The target was a PaaI family thioesterase from Cupriavidus: MSESADWQQRISIVLALPLNVYIGLAWEGSKGGVARTGFVVKQEHLALGSLHAAMLYAAMEATCLFALLPAMGKEDHAVTHDFHASVMRAIGLGETCEIEARVVKHGRSLAFVDAGATAAGNLVATARVTKSIV

The starting binder was an antibody Fv: VH: QVQLQESGPGLVKPSETLSLTCAVSGYSINGDYNWGWIRQPPGKGLEWIGSIFGSGRANYNPSLKSRVTISVDTSKNQFSLKLSSVTAADTAVYYCAGRGLTDFSIGNWGQGTLVTVSS VL: QSVLTQPPSVSAAPGQKVTISCSGSSSIIERNWVSWYQQLPGTAPKKLIYDNNKRESGIPDRFSGSKSGTSATLGITGLQTGDEADYYCGTTGQSNRSVFGGGTKLEIK

A model of the two together, with the target as the first chain:
């Protein structure tokens, strides 16, 4: 219990960062190199009547970190090296965006994580994130 | 330790609304948990009804979504179930449940409460 | 029809062993973690196994779980009369959706 509390505390710290508070990002679970999060699209998130894509980029990146944290050492940090994303569908006000990240490989110095975002069961975005472990 | 206790009427008339409350003790409803409702008709299997986070964000079983509402009352550390337009098919034992966020299994179950739909 | 398929019943004598299967789709079993729940007569379910093969605290090691592809298995050895119960497999997927198998009645004869 006390050992697992460390990586859970790191998730709480990341969720409390102003960007993630602004998104309204919520942790929904992590296990075995998988993490799930969600948020509800609010008025302040909109660009031209739909969700600003940057909200998705930030949410998917954070979720990728949450997928890695349970297996990271206490002193390790993960810094985004590469981020590639495609947004395929617009998401409107009041819709829930749900994100799942899955670790593809957790190497000594690099980690590779896939993320997907859905709304109402439909795929809306995908990303591949490479993290440097420092 | 998280403990869960269902409460509410054991008898509901057809076409009315089934309403149950789950009291959460030993943990804050706003904590890192997903709070759920699961039902079991007599002699049958388990059916997930839906779940909710302390924030109020809920997910529902698609087969029940048009009739179900799950809500949180943070001041009472409770969450609730309302199922509208009930029929005899809704007679079941209703369980409240909890899932911690460090795995994807249901770790906490209430003792269950039988709700009978009958005139 | 159940998204997760379990045999309706299995039976064995005290001291023997049984396995209970749970099968489903890749999106339900392969991509998620399987849990097993025991429901003793007249009681609420309780978690036995989570993360495919991990025992909940207080569960004896004669209970075991495994997963291969789209199939998961609960194994029970050294059967005791107190093991007579209904057993459910389950997963929690995206949208926090929990899905259960139809249940398997274990009879000790």
């Amino acid at each position: 219990m006390s050992e697992s509390a460390d990586w859970q505390q790191r998730i709480s710290i990341v969720l409390a960062l102003p960007l993630n508070v602004y998104i309204g990002l919520a942790w929904e679970g992590s296990k075995g190199g998988v993490a799930r999060t969600g948020f509800v699209v609010k008025q302040e998130h909109l660009a031209l009547g739909s969700l600003h894509a940057a909200m998705l980029y930030a949410a998917m990146e954070a979720t990728c970190l949450f997928a890695l944290l349970p297996a990271m050492g206490k002193e390790d940090h993960a810094v985004t090296h590469d981020f590639h994303a495609s947004v395929m569908r617009a998401i409107g006000l009041g819709e829930t965006c749900e994100i799942e990240a899955r670790v593809v490989k957790h190497g000594r110095s690099l980690a590779f994580v896939d993320a997907g975002a859905t709304a109402a069961g439909n795929l809306v975005a995908t990303a591949r994130v490479t993290k440097s472990i420092v | 330790q998280v403990q869960l206790q269902e409460s509410g009427p054991g008898l509901v008339k057809p076409s009315e609304t089934l309403s149950l409350t789950c009291a959460v003790s030993g943990y804050s409803i706003n904590g890192d948990y997903n709070w759920g409702w699961i039902r079991q008709p007599p002699g049958k299997g388990l059916e997930w009804i839906g779940s909710i986070f302390g924030s109020g964000r809920a997910n529902y079983n698609p087969s029940l979504k048009s009739r179900v509402t799950i809500s949180v009352d943070t001041s009472k550390n409770q969450f609730s179930l309302k199922l509208s337009s009930v029929t005899a098919a809704d007679t079941a034992v209703y369980y409240c449940a909890g899932r911690g966020l460090t795995d994807f299994s249901i770790g906490n179950w209430g003792q269950g409460t039988l709700v009978t739909v009958s005139s | 029809q159940s998204v997760l398929t379990q045999p309706p019943s299995v039976s064995a004598a005290p001291g023997q062993k049984v396995t209970i299967s749970c099968s489903g789709s890749s999106s339900i079993i392969e991509r998620n973690w399987v849990s097993w729940y025991q429901q003793l007569p007249g009681t609420a379910p309780k978690k036995l196994i989570y993360d495919n093969n991990k025992r909940e605290s207080g569960i004896p090691d004669r209970f075991s779980g495994s997963k291969s592809g789209t199939s998961a298995t609960l194994g029970i050895t050294g059967l005791q009369t107190g093991d007579e119960a209904d057993y459910y497999c389950g997963t929690t997927g995206q949208s926090n959706r929990s899905v259960f198998g139809g249940g398997t009645k274990l009879e000790i004869k």

The site lay mainly on the target's strands, taking in W27 through K31, the basic R36 and R102, and the acidic E98 and E100, with W7 and Q8 on a helix nearby. Binder residues carry H: for the heavy chain or L: for the light, while target residues have no prefix; numbering is sequential along each chain. All complexes were computer models, and every outcome was predicted from them rather than measured. Each mutant was built on and compared with the current lead, initially the starting Fv.

The first mutant was H:F53M/H:L101I. H:F53 in CDR-H2 rested against E28, while H:L101 in CDR-H3 covered W27 and E28 and formed a backbone hydrogen bond with S30. Predicted binding was reduced. Methionine only grazed the target, whereas isoleucine kept leucine's contacts and added G29. Either swap could have impaired the fit.

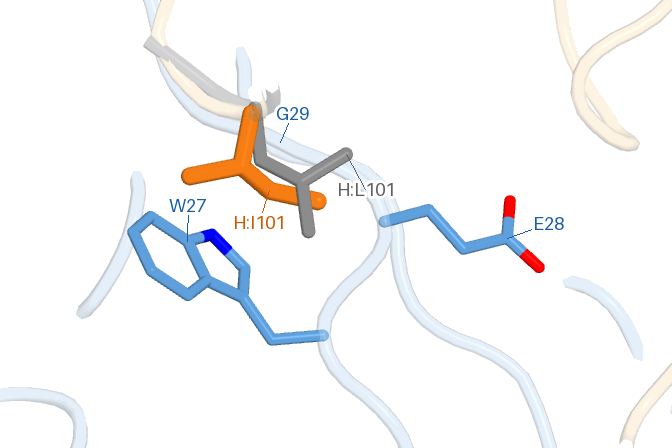
H:L101I beside W27, E28 and G29, with the old side chain gray, the new one orange and target residues blue. These views use one predicted model apiece and draw its polar contacts as dashes; some don't hold up in repeat predictions, and the text doesn't count them.

L:N32E replaced a CDR-L1 asparagine that hydrogen-bonded to R36. Computed binding stayed about level. Glutamate formed salt bridges with R36 and R102 but also approached E100, so repulsion probably offset the attraction.

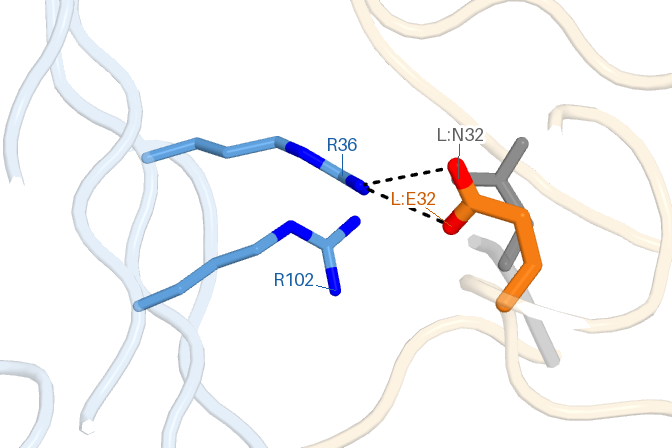
L:N32E with target residues R36 and R102.

H:T102P changed the CDR-H3 threonine lying against W7 and Q8. Predicted binding was essentially unchanged. Proline kept both contacts and reached W27, suggesting that a compact side chain could serve here without a hydroxyl.

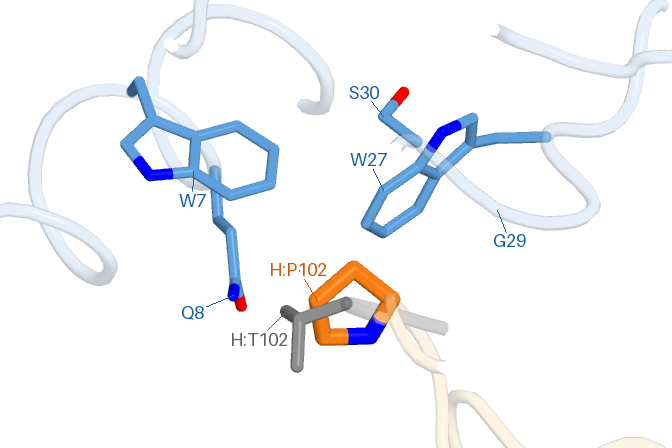
H:T102P among W7, Q8, W27, G29 and S30.

H:L101I/L:R31L altered the leucine over W27 and E28 together with a CDR-L1 arginine that paired with E100 and lay along R102. Computed binding went down sharply. L:L31 kept a backbone hydrogen bond to R102 but lost the salt bridge and the packing, and H:I101 no longer bonded to S30. Losing the arginine plausibly mattered, although its effect was not isolated.

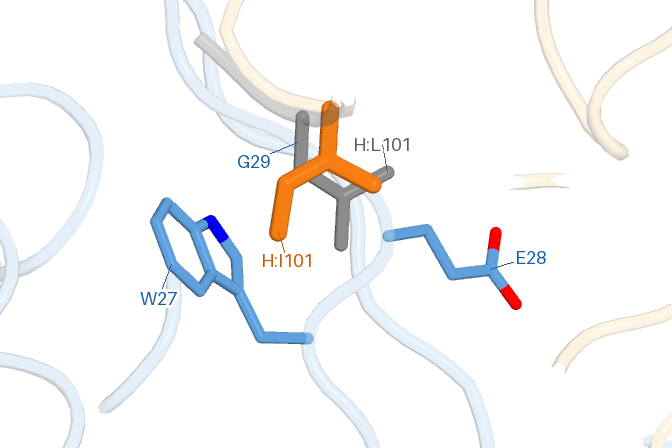
The H:L101I swap against W27, E28 and G29.

In H:F53M/H:F104Y, two phenylalanines were replaced: one touching E28, the other spanning G29, S30, K31 and R36 from CDR-H3. The pair was predicted to destabilize the complex. Tyrosine preserved the ring's contacts and hydrogen-bonded to the G29 and V34 backbones, while methionine left E28. The new bonds may not have repaid the cost of stripping water from a hydroxyl, or methionine may have been responsible.

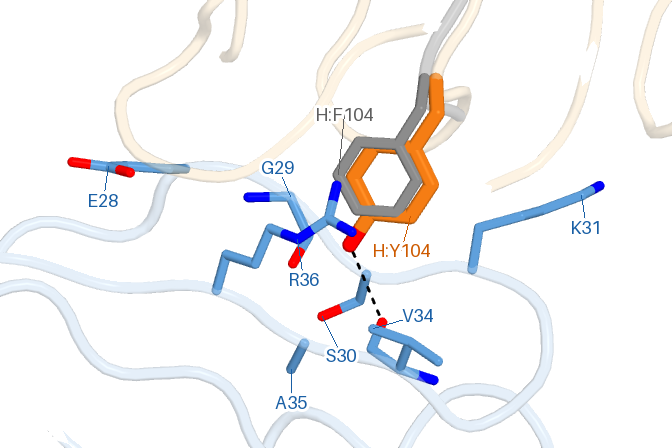
H:F104Y with G29, S30, K31, V34 and R36.

H:T102Y put an aromatic ring where threonine had met W7 and Q8. Predicted binding was reduced. Tyrosine touched Q8 and W27 but gave up W7, perhaps because it was too bulky to settle beside the helix.

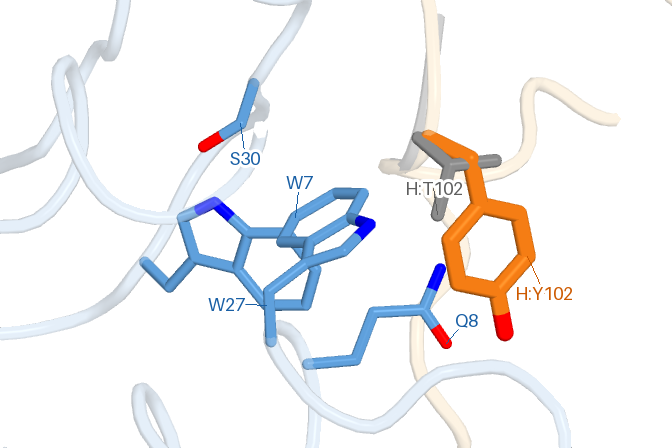
H:T102Y near W7, Q8, W27 and S30.

L:G93Y added a side chain to a CDR-L3 glycine whose backbone bonded to R36. Computed binding hardly moved. Tyrosine merely brushed R36, and both that hydrogen bond and the salt bridge from L:R31 to E100 disappeared. Closer packing of H:R57 against E28 and E98 may have compensated.

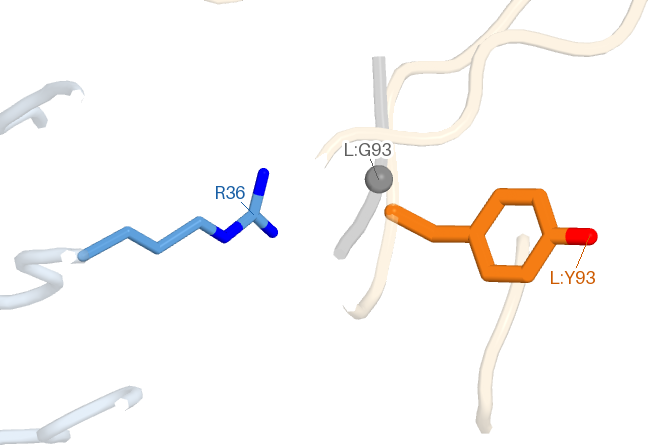
L:G93Y next to target R36.

Next came H:D103E/L:S95G. The CDR-H3 aspartate had leaned on K31, and the CDR-L3 serine had only skimmed E98. Predicted binding was improved, and this mutant became the current lead. Neither new residue made much contact, but neighboring L:Q94 now lay against E98 and bonded to its backbone, and H:F104 reached V34. Glycine's flexibility may have let the loop settle, though the two swaps were not separated.

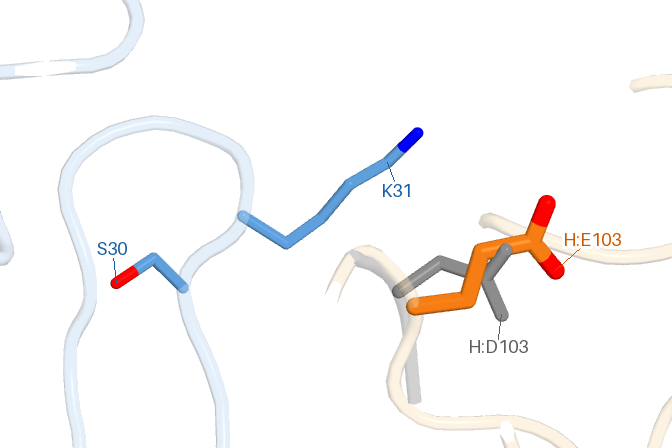
H:D103E alongside S30 and K31.

L:Q94L replaced that neighboring glutamine, which touched E98 and E100 and hydrogen-bonded to T118 and the E98 backbone. Computed binding went up, so the swap joined the previous two in the current lead. Leucine surrendered the hydrogen bonds and nestled against R36 and E98. Charged side chains have nonpolar stems, and covering these probably paid better than polar bonds that competed with water.

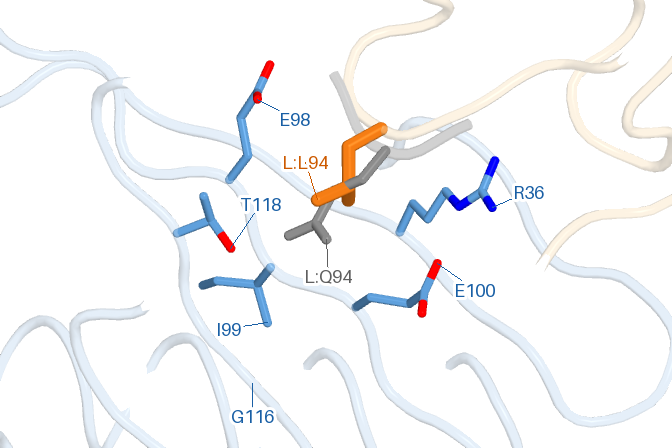
L:Q94L amid R36, E98, E100 and T118.

H:S55Y/L:G95S enlarged a CDR-H2 serine that grazed A26 and restored serine where glycine lightly touched E28 and E98. The result was reduced predicted binding. Tyrosine rested on A26 and L:S95 hydrogen-bonded to E98, but H:N59 lost its own bond to E98 and H:R57 lost packing there. The new contacts seemed to come at the expense of existing ones.

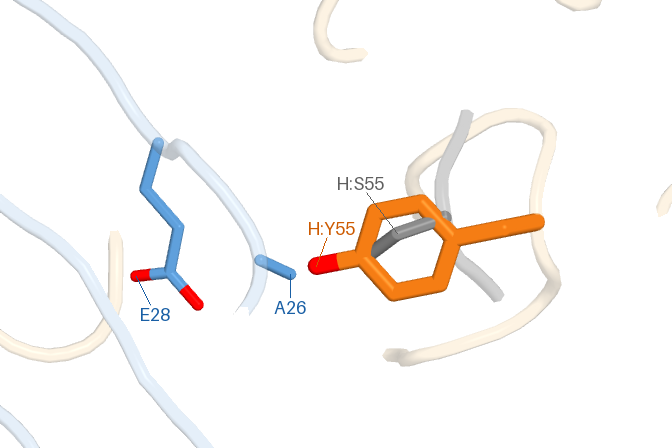
H:S55Y with A26 and E28.

H:F53A removed the ring that sat against E28. Predicted binding was about the same. Alanine made no lasting contact with the target, which suggested that the ring contributed little, or that a new hydrogen bond from H:D32 to Q8 helped cover its loss.

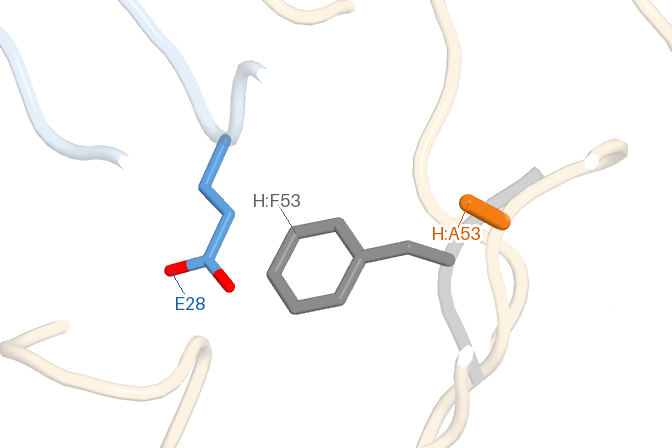
H:F53A opposite target E28.

H:Y27F/H:L101Q changed a CDR-H1 tyrosine lying on M1 and the leucine over W27 and E28. These swaps were predicted to destabilize the complex severely. Phenylalanine scarcely reached M1, while glutamine kept leucine's contacts and added a hydrogen bond to the W27 backbone. The contacts did not readily explain so large a loss; burying a polar amide in place of leucine was one possible cause.

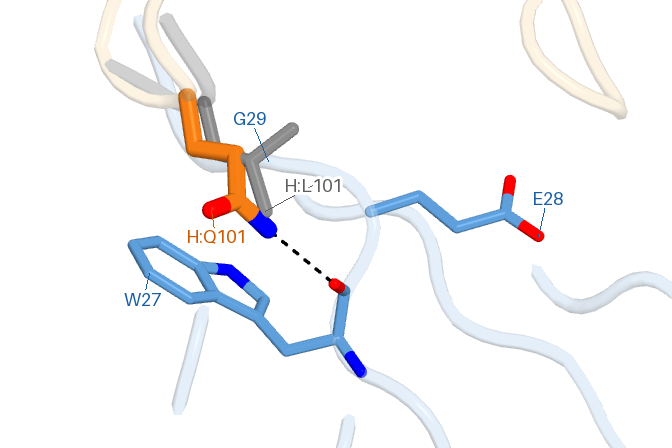
H:L101Q beside W27, E28 and G29.

L:T92R/L:G95S altered two CDR-L3 residues, a threonine whose backbone bonded to R36 and the glycine near E28 and E98. Computed binding went down steeply. Arginine bonded to the E28 backbone, which H:R99 ceased to do, and brought its positive charge against R36. Serine again bonded to E98 as H:N59 let go. Repulsion and competition for partners both probably contributed.

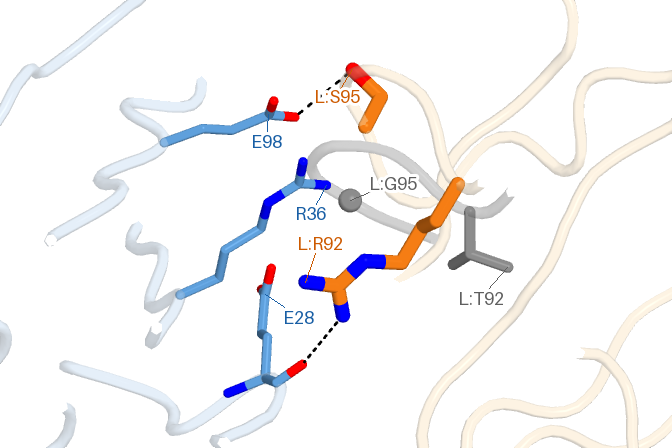
L:T92R/L:G95S with E28, R36 and E98.

H:T102M lengthened the side chain facing W7 and Q8. Predicted binding was reduced. Methionine touched the same two residues, so its contacts offered no clear explanation, but the result fitted the preference for compactness suggested by proline and tyrosine.

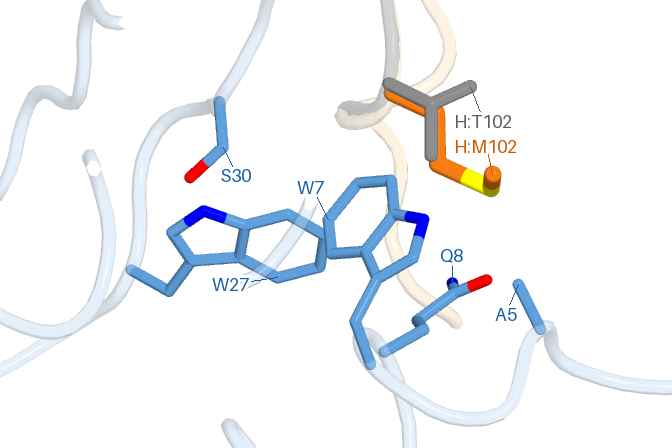
H:T102M among A5, W7, Q8, W27 and S30.

H:L101E/L:G93P replaced the leucine covering W27 and E28 and the glycine bonded to R36. A large drop in computed binding followed. The binder shifted on the target, both new residues made only glancing contact, and their backbone bonds to S30 and R36 were gone. E28 likely repelled the glutamate, and proline may also have constrained CDR-L3.

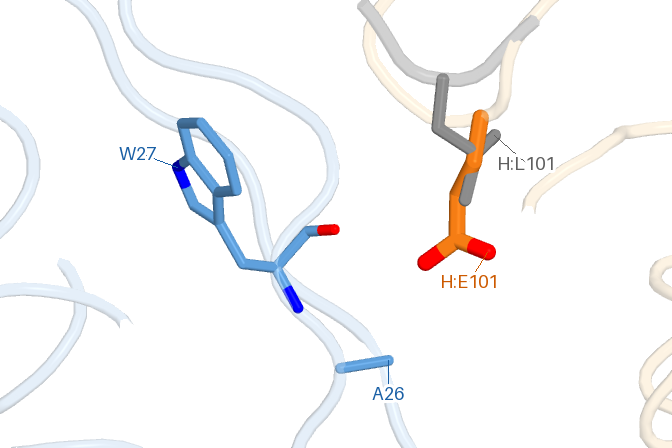
H:L101E near A26 and W27, with the old binder superimposed on the new pose.

H:F104L exchanged the ring spanning G29, S30, K31, V34 and R36 for a smaller aliphatic group. Computed binding went down. Leucine reached only G29 and K31, implying that this surface favored a broad, flat side chain and that hydrophobicity alone was insufficient.

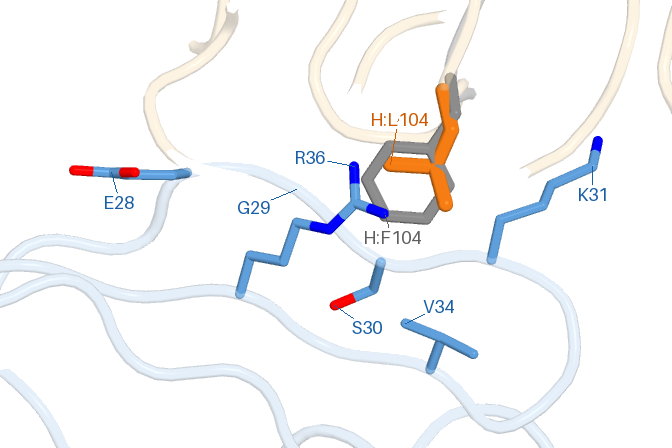
H:F104L with G29, S30, K31, V34 and R36.

The best design overall was H:D103E/L:Q94L/L:S95G, with improved predicted binding over the start and a confidently modeled interface. In that model, H:E103 formed a salt bridge with K31, as did L:R97 with E98. Its sequence was: VH: QVQLQESGPGLVKPSETLSLTCAVSGYSINGDYNWGWIRQPPGKGLEWIGSIFGSGRANYNPSLKSRVTISVDTSKNQFSLKLSSVTAADTAVYYCAGRGLTEFSIGNWGQGTLVTVSS VL: QSVLTQPPSVSAAPGQKVTISCSGSSSIIERNWVSWYQQLPGTAPKKLIYDNNKRESGIPDRFSGSKSGTSATLGITGLQTGDEADYYCGTTGLGNRSVFGGGTKLEIK

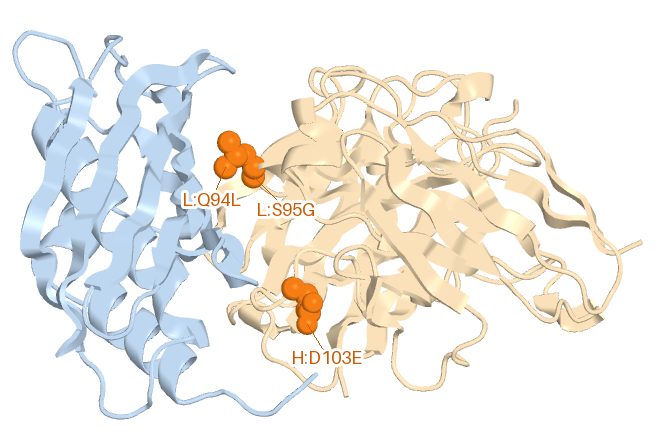
The whole final complex, with the target pale blue, the binder pale orange and side chains that differ from the start as orange spheres.

Taken together, the predictions favored nonpolar packing surrounded by matched polar partners. In CDR-H3, that meant an aromatic ring at H:104 across G29 to K31, V34 and R36, a compact threonine or proline at H:102 against the helix, and leucine at H:101 over W27 and E28. Every mutant lacking that leucine fared worse, although each carried a second swap. In CDR-L3, the models preferred leucine at L:94 against R36 and E98, along with glycine at L:95, whose benefit appeared together with glutamate at H:103.

Around this core, the favored design kept H:R57 paired with E28 and E98, H:N59 bonded to E98, H:R99 to the E28 backbone, L:D51 paired with K31 and L:R31 with E100. The predictions argued against long or bulky residues at H:102 and, less certainly because the swaps came in pairs, against polar residues at H:101, added positive charge beside R36, and new hydrogen bonds that displaced existing ones.